# Substitutions in a minibinder against a DUF3168 domain-containing protein

A phenylalanine on a strand of the target, a DUF3168 domain-containing protein, offered an aromatic surface against which a binder could pack. A helical minibinder of 67 residues was modelled at this site and altered in successive rounds. In each, a script chose substitutions and applied them to the best design so far, termed the baseline. All structures and binding effects described here were inferred by computation, not observed in experiments.

Target sequence: MNPYEELFETVIEYCKKTGYSTFDYLPDESQGYPFIMVGDQINNDIYAKDFVTGTSNLTIHVFAEYNYRAEVATIMEQIQQLIPKFITTNHYLFGLTGSSSNILGETADSIQLQHGRLILDFNLR

Starting binder sequence: SDEEQRFQLAIHALRVGYEEAGIDVTSPELAAKFSSPEEVRRSIEEDGPIPEESLRILADLLEEFNQ

Modelled complex:
Amino acid sequence: MNPYEELFETVIEYCKKTGYSTFDYLPDESQGYPFIMVGDQINNDIYAKDFVTGTSNLTIHVFAEYNYRAEVATIMEQIQQLIPKFITTNHYLFGLTGSSSNILGETADSIQLQHGRLILDFNLR
Amino acid sequence: SDEEQRFQLAIHALRVGYEEAGIDVTSPELAAKFSSPEEVRRSIEEDGPIPEESLRILADLLEEFNQ
């Protein structure tokens, strides 16, 4: 499996350790709140003289009902505390090099939500 | 824990160095050597040759980890 796919799967396993429902797709409306979706991934290969390395930018989405903004923040903090500075996958090692986050209110199908995004940067080691 | 992460960094460094040397890292003999922190420490401290590339990689990773 390529290194970025191994990273994606490993991050899902860390998110599951929070105990919240965790998906790699947006679930249908029958899914209760809160839940986590590990979604957007942007990968860049970096070519060196003798080898190829790379970076991966991964967005972890957290959804909750509109009046539960603090819960979104808490879940993202729990995820950040679980993700180690170095992630070992089956065949690779990634270093966490940066993080950022935001929480925005949005409306989806007439339901008001809080949508957190935890954005993590990794480099292939 | 910090000790578990250091153990995983050592495993990664050894794997990379052995692979660069053309050694099959999937063999049962090497799997046993990587089975615990005590086995890894013994491999590093005893007569088993440690690839120079593994030592370089591990030193770099540990320096970064301790920051």
């Amino acid at each position: 499996m390529n290194p970025y796919e191994e990273l994606f799967e490993t991050v899902i396993e860390y998110c599951k350790k929070t105990g919240y429902s965790t998906f790699d797709y947006l679930p249908d409306e029958s899914q209760g709140y809160p839940f986590i979706m590990v979604g957007d991934q942007i990968n860049n290969d970096i070519y060196a003289k003798d080898f190829v390395t790379g970076t991966s930018n991964l967005t972890i989405h957290v959804f909750a009902e509109y009046n539960y903004r603090a819960e979104v923040a808490t879940i993202m903090e729990q995820i950040q505390q679980l993700i180690p500075k170095f992630i070992t996958t089956n065949h690779y090692l990634f270093g966490l090099t940066g993080s950022s986050s935001n929480i925005l209110g949005e409306t989806a199908d007439s339901i008001q939500l809080q949508h957190g995004r935890l954005i993590l940067d990794f480099n292939l080691r | 824990s910090d000790e578990e992460q250091r153990f995983q960094l050592a495993i990664h460094a050894l794997r990379v160095g052995y692979e660069e040397a053309g050694i099959d890292v999937t063999s049962p003999e090497l799997a046993a050597k990587f089975s615990s922190p005590e086995e890894v420490r013994r491999s590093i401290e005893e007569d088993g040759p440690i690839p120079e590339e593994s030592l370089r990689i591990l030193a770099d990773l540990l320096e970064e980890f301790n920051q």

In the starting model, binder L9 and L61 lay against target F86 and L93, while binder H12 met target L93 and binder F65 met target F86. Binder Q5 hydrogen-bonded to the backbone of target F86, and binder E64 engaged target K85, F86 and R125.

## Round 1: K33L

Our calculations indicated that K33L disfavored complex formation with the target. Binder K33, in helix 2, had no persistent target contact, yet the leucine variant could not be placed reliably. The contacts did not explain the result, and the starting design remained the baseline.

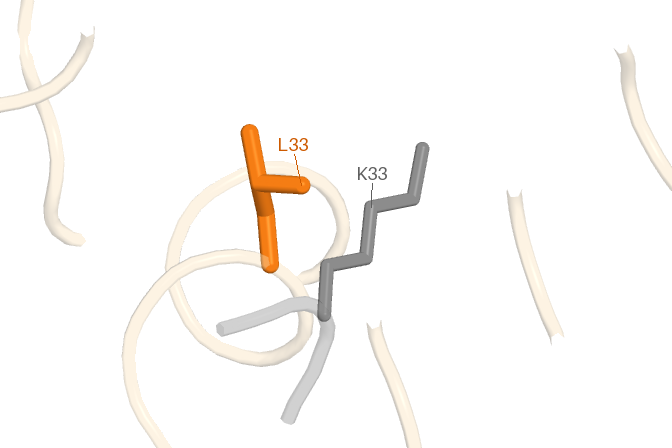
K33L with the variant laid onto the earlier pose and no target residue near enough to draw; close-ups show old side chains in gray, new ones in orange and target residues in blue. Dashes in these pictures mark polar contacts in a single prediction; the text goes by what most predictions agree on, which may be fewer bonds.

## Round 2: E19D and P28S

E19D and P28S together left the predicted hold on the target far tighter. Binder position 19, in helix 1, made no lasting contact as either acid. In helix 2, P28 had also made none, but S28 hydrogen-bonded to target N90 through both backbone and side chain. Elsewhere, the backbone of binder Q8 gained a hydrogen bond to target T88, and binder R15 and T26 settled against target H91 and N90, respectively.

Serine supplies a backbone NH and a hydroxyl that proline lacks, which plausibly suited this polar target loop, although neither substitution was tested alone. Both were carried forward.

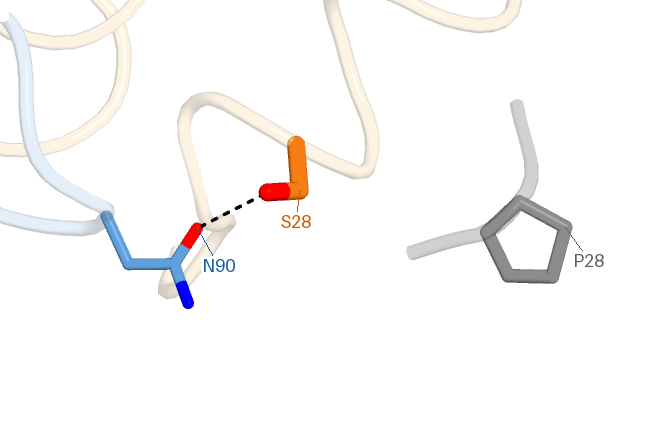
P28S beside target N90, with the old binder laid onto the new pose.

## Round 3: Q8L

Following Q8L, predicted binding was essentially unaltered. Binder Q8, in helix 1, had hydrogen-bonded through its backbone to target T88, whereas L8 only grazed that residue. Neither the glutamine nor this bond appeared indispensable. The baseline kept Q8.

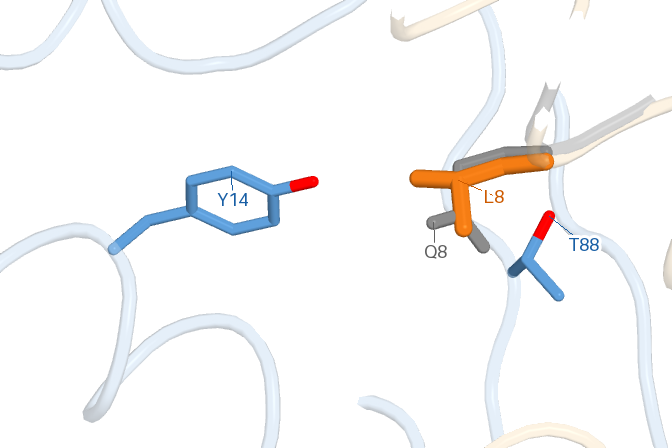
Q8L with target Y14 and T88.

## Round 4: E64Y

The modelled grip of the E64Y variant loosened greatly. Binder E64, in helix 4, had formed a salt bridge with target R125, rested against target F86 and hydrogen-bonded through its backbone to target K85. With tyrosine, no dependable arrangement of the complex emerged. A bulky neutral ring probably could not replace the charge pairing, and the substitution was discarded.

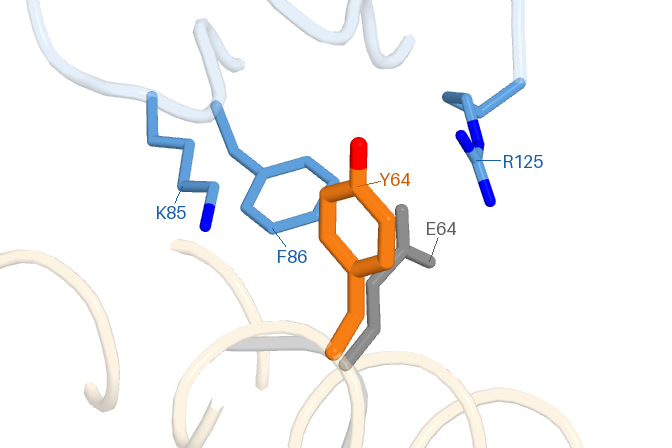
E64Y with target K85, F86 and R125.

## Round 5: E64V

E64V was evaluated next, and the resulting binder was predicted to be far looser than the baseline. Valine sustained none of the glutamate's contacts with target K85, F86 and R125, and the backbone bond from binder S28 to target N90 also disappeared. Short, uncharged and poorly suited to helices, valine presumably lacked both the reach and the chemistry for this site. E64 was retained.

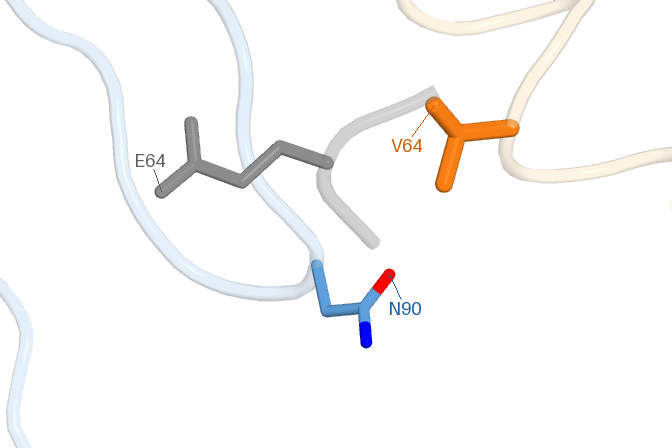
E64V, with the old binder laid onto the new pose and target N90 drawn.

## Round 6: D24W and S27I

Within the binding region, D24W and S27I were computed to disfavor binding strongly. Binder D24, in a loop, had only brushed target H91. Binder S27, in helix 2, had been more closely engaged, hydrogen-bonding to the backbone of target T89 and meeting target N90 through packing and a backbone-to-backbone bond. The variant had no well-defined placement and was dropped. Losing the serine hydroxyl may have mattered, but so may the added bulk at either position.

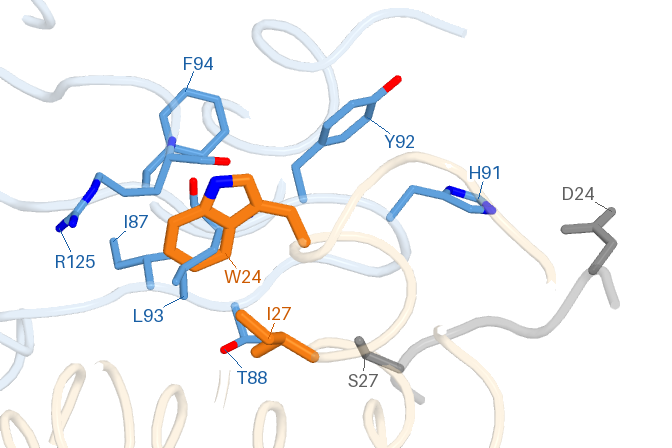
S27I and D24W laid onto the earlier pose, with target I87, T88, H91, Y92, L93, F94 and R125.

## Round 7: D19E and I50D

The calculations indicated that D19E with I50D strongly disfavored complex formation. Neither binder D19 nor the loop residue I50 had touched the target consistently, so contacts did not account for the variant's uncertain placement. Exchanging a hydrophobic residue for a charged one might have disturbed the binder's fold, but this could not be separated from the return to glutamate at position 19. Neither was kept.

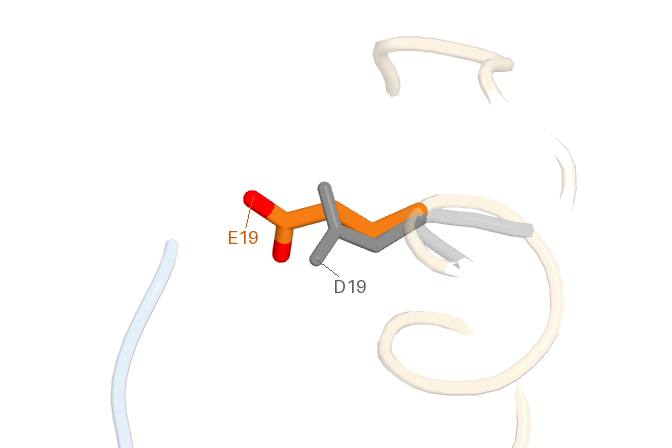
D19E laid onto the earlier pose, with no target residue close enough to draw.

## Round 8: V25S and L61Q

V25S and L61Q left the computed hold far looser than that of the baseline. The contacts changed little: binder loop position 25 still skimmed target N90 and H91, and Q61 in helix 4 lay against target L93 as leucine had. Both substitutions made a nonpolar side chain polar, so poorer hydrophobic burial, at the interface or within the binder, was a possible cause. The pair was set aside.

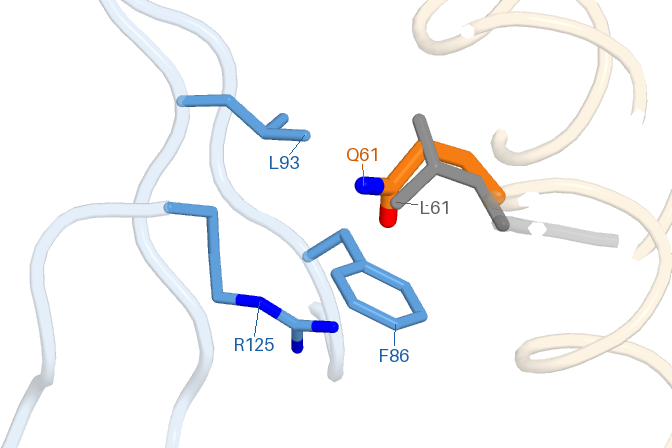
L61Q with target F86, L93 and R125.

## Round 9: E64Q

Following E64Q, predicted binding was reduced. Binder Q64 preserved the backbone bond to target K85, but a hydrogen bond replaced the salt bridge to target R125, and packing against target F86 was lost. Because glutamine nearly matches glutamate in shape, the comparison suggested that the charge itself contributed. The surviving bonds may explain why the penalty was milder than with tyrosine or valine. The baseline stood.

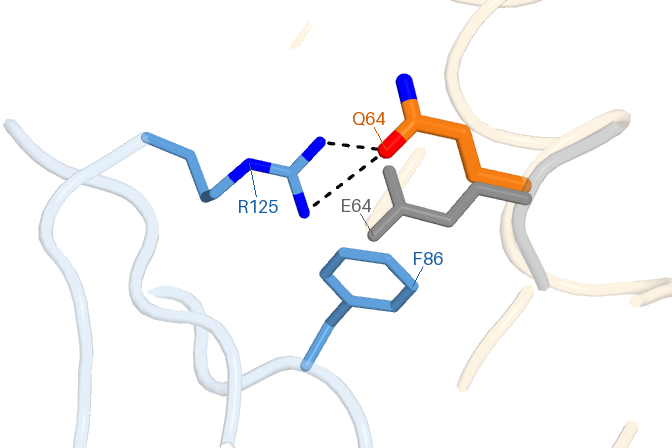
E64Q with target F86 and R125.

## Round 10: R15N

The predicted grip of the R15N variant slackened sharply. From helix 1, binder R15 had lain against target H91 and hydrogen-bonded to its backbone, while N15 made no stable contact. Binder Q5 also lost its packing against target P84 and its bond to the target K85 backbone, and binder Q8 lost its bond to target T88. Asparagine was probably too short to reach the loop, with consequences along the helix. R15 stayed.

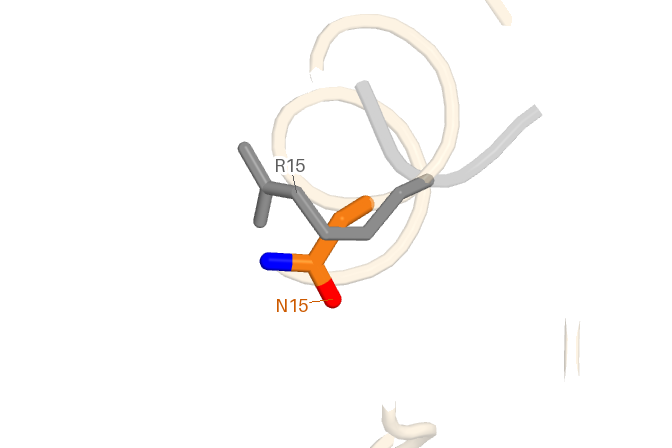
R15N, with the old binder laid onto the new pose and no target residue within drawing range.

## Round 11: D60E

When D60E was evaluated, the resulting binder was predicted to be tighter than the baseline. Binder position 60, in helix 4, had no sustained target contact before or after. The visible change lay at binder Q5, which moved its hydrogen bond from the backbone of target K85 to that of F86 and gained packing against F86. The benefit therefore seemed indirect, by a route the contacts did not reveal. D60E joined the baseline.

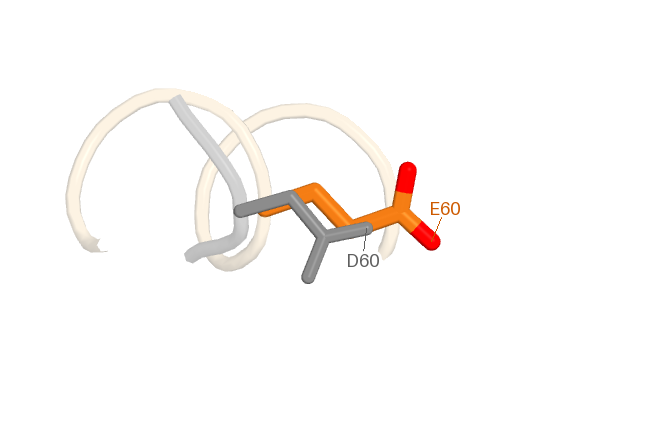
D60E, with no target residue near enough to be shown.

## Round 12: S27L

At the interface, S27L was computed to disfavor binding. Leucine kept the backbone-to-backbone bond with target N90 and packed against target T88, H91 and Y92, but gave up serine's bond to the target T89 backbone and its packing on N90. Binder S28 lost its backbone bond to target N90, and binder T26 replaced R15 in packing against target H91. Binder Q8 now bonded to target T88 through its side chain instead of its backbone.

The added nonpolar contact apparently did not repay the disturbed hydrogen bonding along the loop, and S27 was retained.

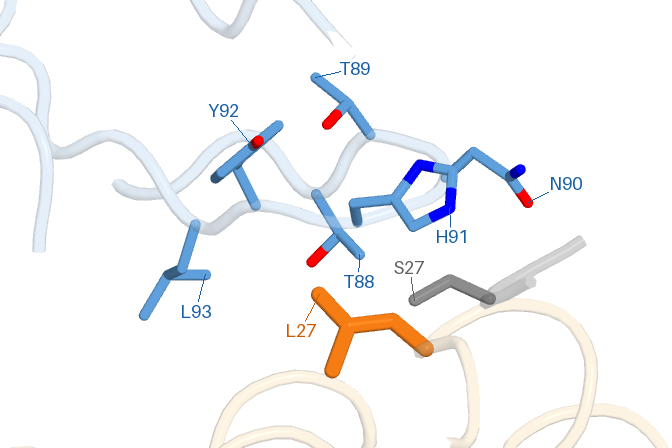
S27L with target T88, T89, N90, H91, Y92 and L93.

## Round 13: Q8S and T26S

According to the calculations, Q8S with T26S disfavored complex formation. Binder S8 kept the backbone bond to target T88 but lost the packing that glutamine made there in this baseline. Binder S26, in a loop, still lay against target N90. Binder Q5 lost its contacts with target F86 and returned to the K85 backbone. This reversed the shift seen in round 11 and may have contributed, though neither substitution could be singled out. Both were discarded.

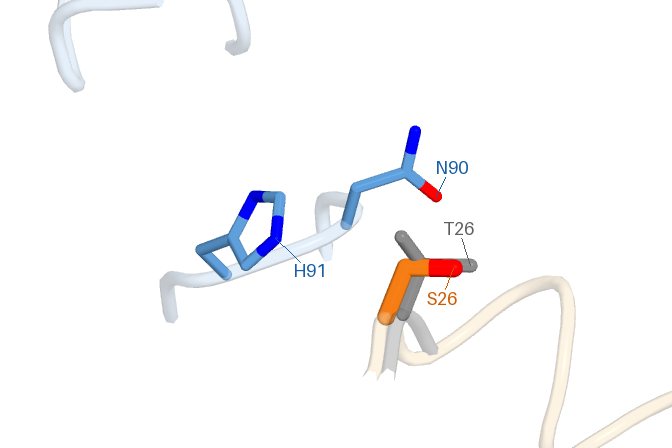
T26S with target N90 and H91.

## Round 14: L61P

L61P left the modelled hold on the target much looser. Binder L61 had rested against target L93, whereas the proline variant found no convincing position on the target. Proline cannot donate a helical backbone hydrogen bond, so it probably distorted helix 4, which also carried E64 and F65, besides removing leucine's packing surface. The baseline was unchanged.

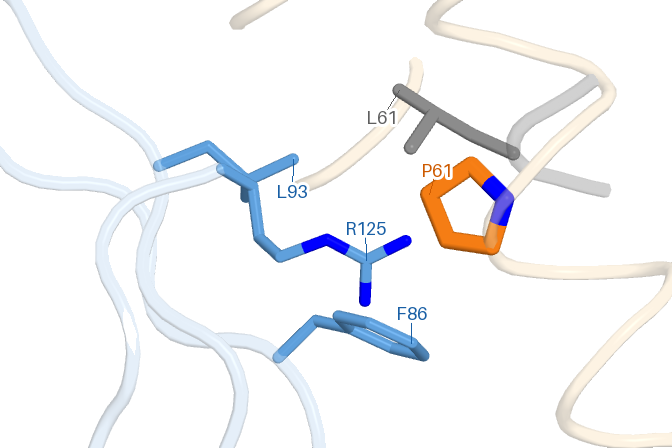
L61P with target F86, L93 and R125.

## Round 15: D24F and S27A

Following D24F and S27A, predicted binding was greatly reduced. The baseline's light touch of binder D24 on target H91, and the bonds from binder S27 to target T89 and N90, gave way to an ill-defined complex. Alanine removes the hydroxyl without adding bulk, so crowding at position 27 was an unlikely cause. As in round 6, however, an aromatic residue at position 24 confounded the comparison. Neither substitution was adopted.

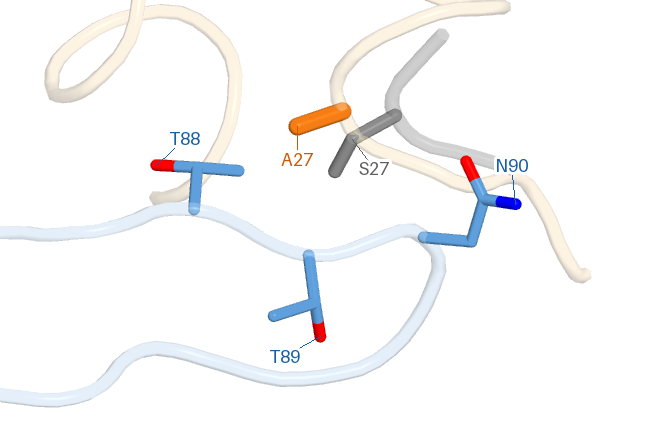
S27A laid onto the earlier pose, with target T88, T89 and N90.

## Round 16: E64Q and F65M

The computed grip of the variant carrying E64Q and F65M loosened. Binder Q64 again kept its backbone bond to target K85, traded the salt bridge with target R125 for a hydrogen bond and ceased packing against target F86. Next to it in helix 4, F65 had covered target K85 and F86, while M65 reached only F86. Since E64Q alone had been unfavorable, the effect of methionine remained unresolved. The pair was not kept.

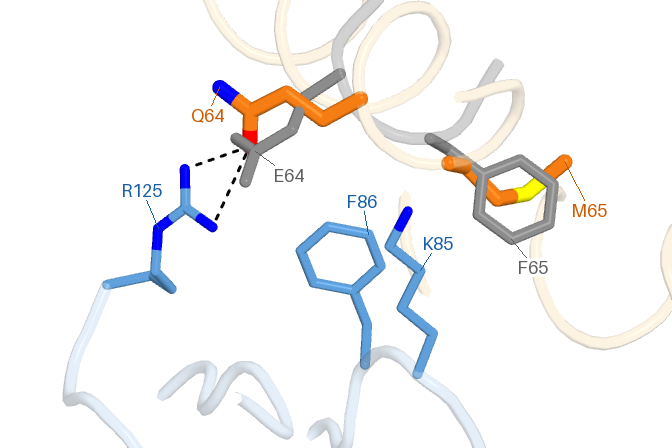
E64Q and F65M with target K85, F86 and R125.

## Round 17: H12M

Evaluation of H12M gave a binder expected to be far looser than the baseline. Binder H12, in helix 1, had packed against target Y92 and L93. Methionine kept those partners and added target T88, and binder S27 gained a bond to the target N90 backbone. However, binder Q5 no longer packed against target F86, and the backbone bonds from binder Q8 and S28 to target T88 and N90 were lost. The compact, polar ring may have seated the binder in a way that a flexible chain could not. H12 remained.

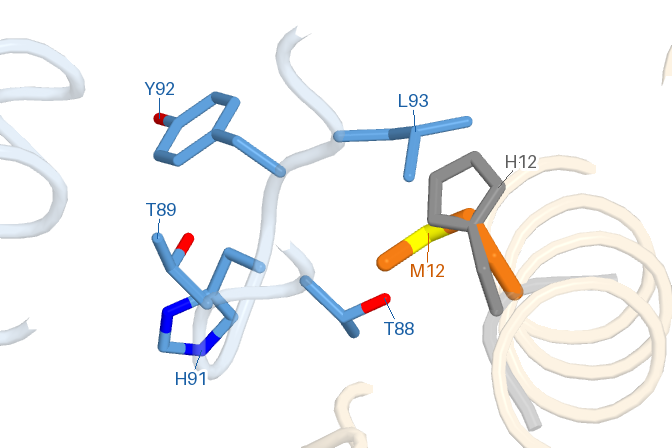
H12M with target T88, T89, H91, Y92 and L93.

## Round 18: S27R and F65P

S27R and F65P, both in the binding region, were predicted to disfavor binding heavily. Binder S27 had bonded to target T89 and N90, and binder F65 had leaned on target K85 and F86, but the variant could not be positioned with any certainty. Arginine may have crowded the loop, and proline may have unsettled helix 4 while removing the aromatic contact. Their effects were inseparable, and both were dropped.

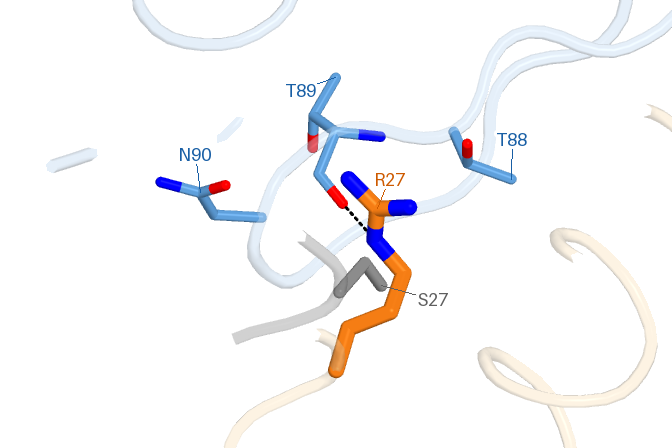
S27R laid onto the earlier pose, with target T88, T89 and N90.

## Round 19: E64M

Our calculations indicated that E64M disfavored complex formation. In place of glutamate's bonds and packing, binder M64 made only glancing contact with target K85, F86 and R125. The backbone of binder F65 gained a hydrogen bond to target K85, which perhaps softened the loss. Like every replacement tried at position 64, methionine lacked a negative charge, and it was not adopted.

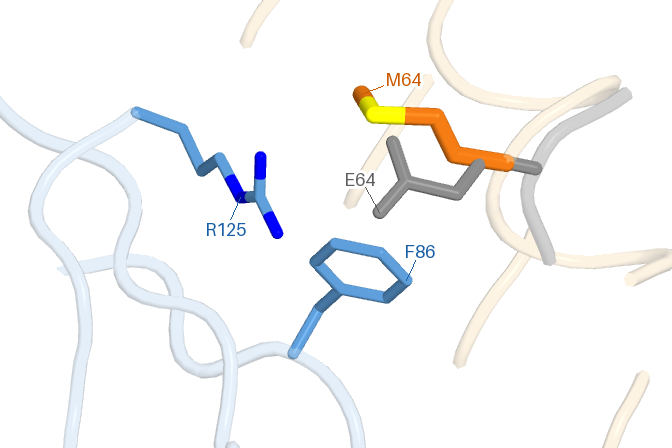
E64M with target F86 and R125.

## The design carrying E19D, P28S and D60E

The best design overall was the baseline established in round 11. It was predicted to bind far better than the starting design, and its interface was modelled with confidence.

Final binder sequence: SDEEQRFQLAIHALRVGYDEAGIDVTSSELAAKFSSPEEVRRSIEEDGPIPEESLRILAELLEEFNQ

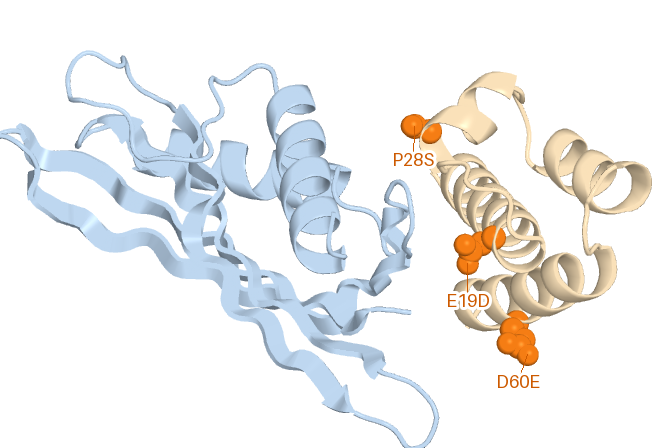
The whole final complex, with the target in pale blue, the binder in pale orange and the side chains changed by E19D, P28S and D60E as orange spheres.

## What the predictions favored

The predictions favored a hydrophobic center with polar anchors on either side. Binder L9, L61 and F65 covered the patch formed by target F86 and L93, and histidine at binder position 12 suited target Y92 and L93 far better than methionine. On one side, target R125 called for a negative charge at binder position 64, where glutamate surpassed every alternative tried. On the other, the target loop from T89 to H91 was best met by small hydrogen-bonding serines at binder positions 27 and 28, packing from T26 and a long arginine at position 15. Binder Q5 and Q8 added contacts with target P84, F86 and T88, although position 8 tolerated leucine. Glutamate was preferred to aspartate at binder position 60 despite making no lasting contact.

The models argued against neutralizing binder E64, shortening R15 or placing proline in helix 4. Aromatic residues at binder position 24 and polar replacements for V25, I50 or L61 were also suspect, although they were tested only in pairs. Extra nonpolar contact at binder positions 12 and 27 was predicted to weaken binding when it came at the expense of the surrounding hydrogen bonds.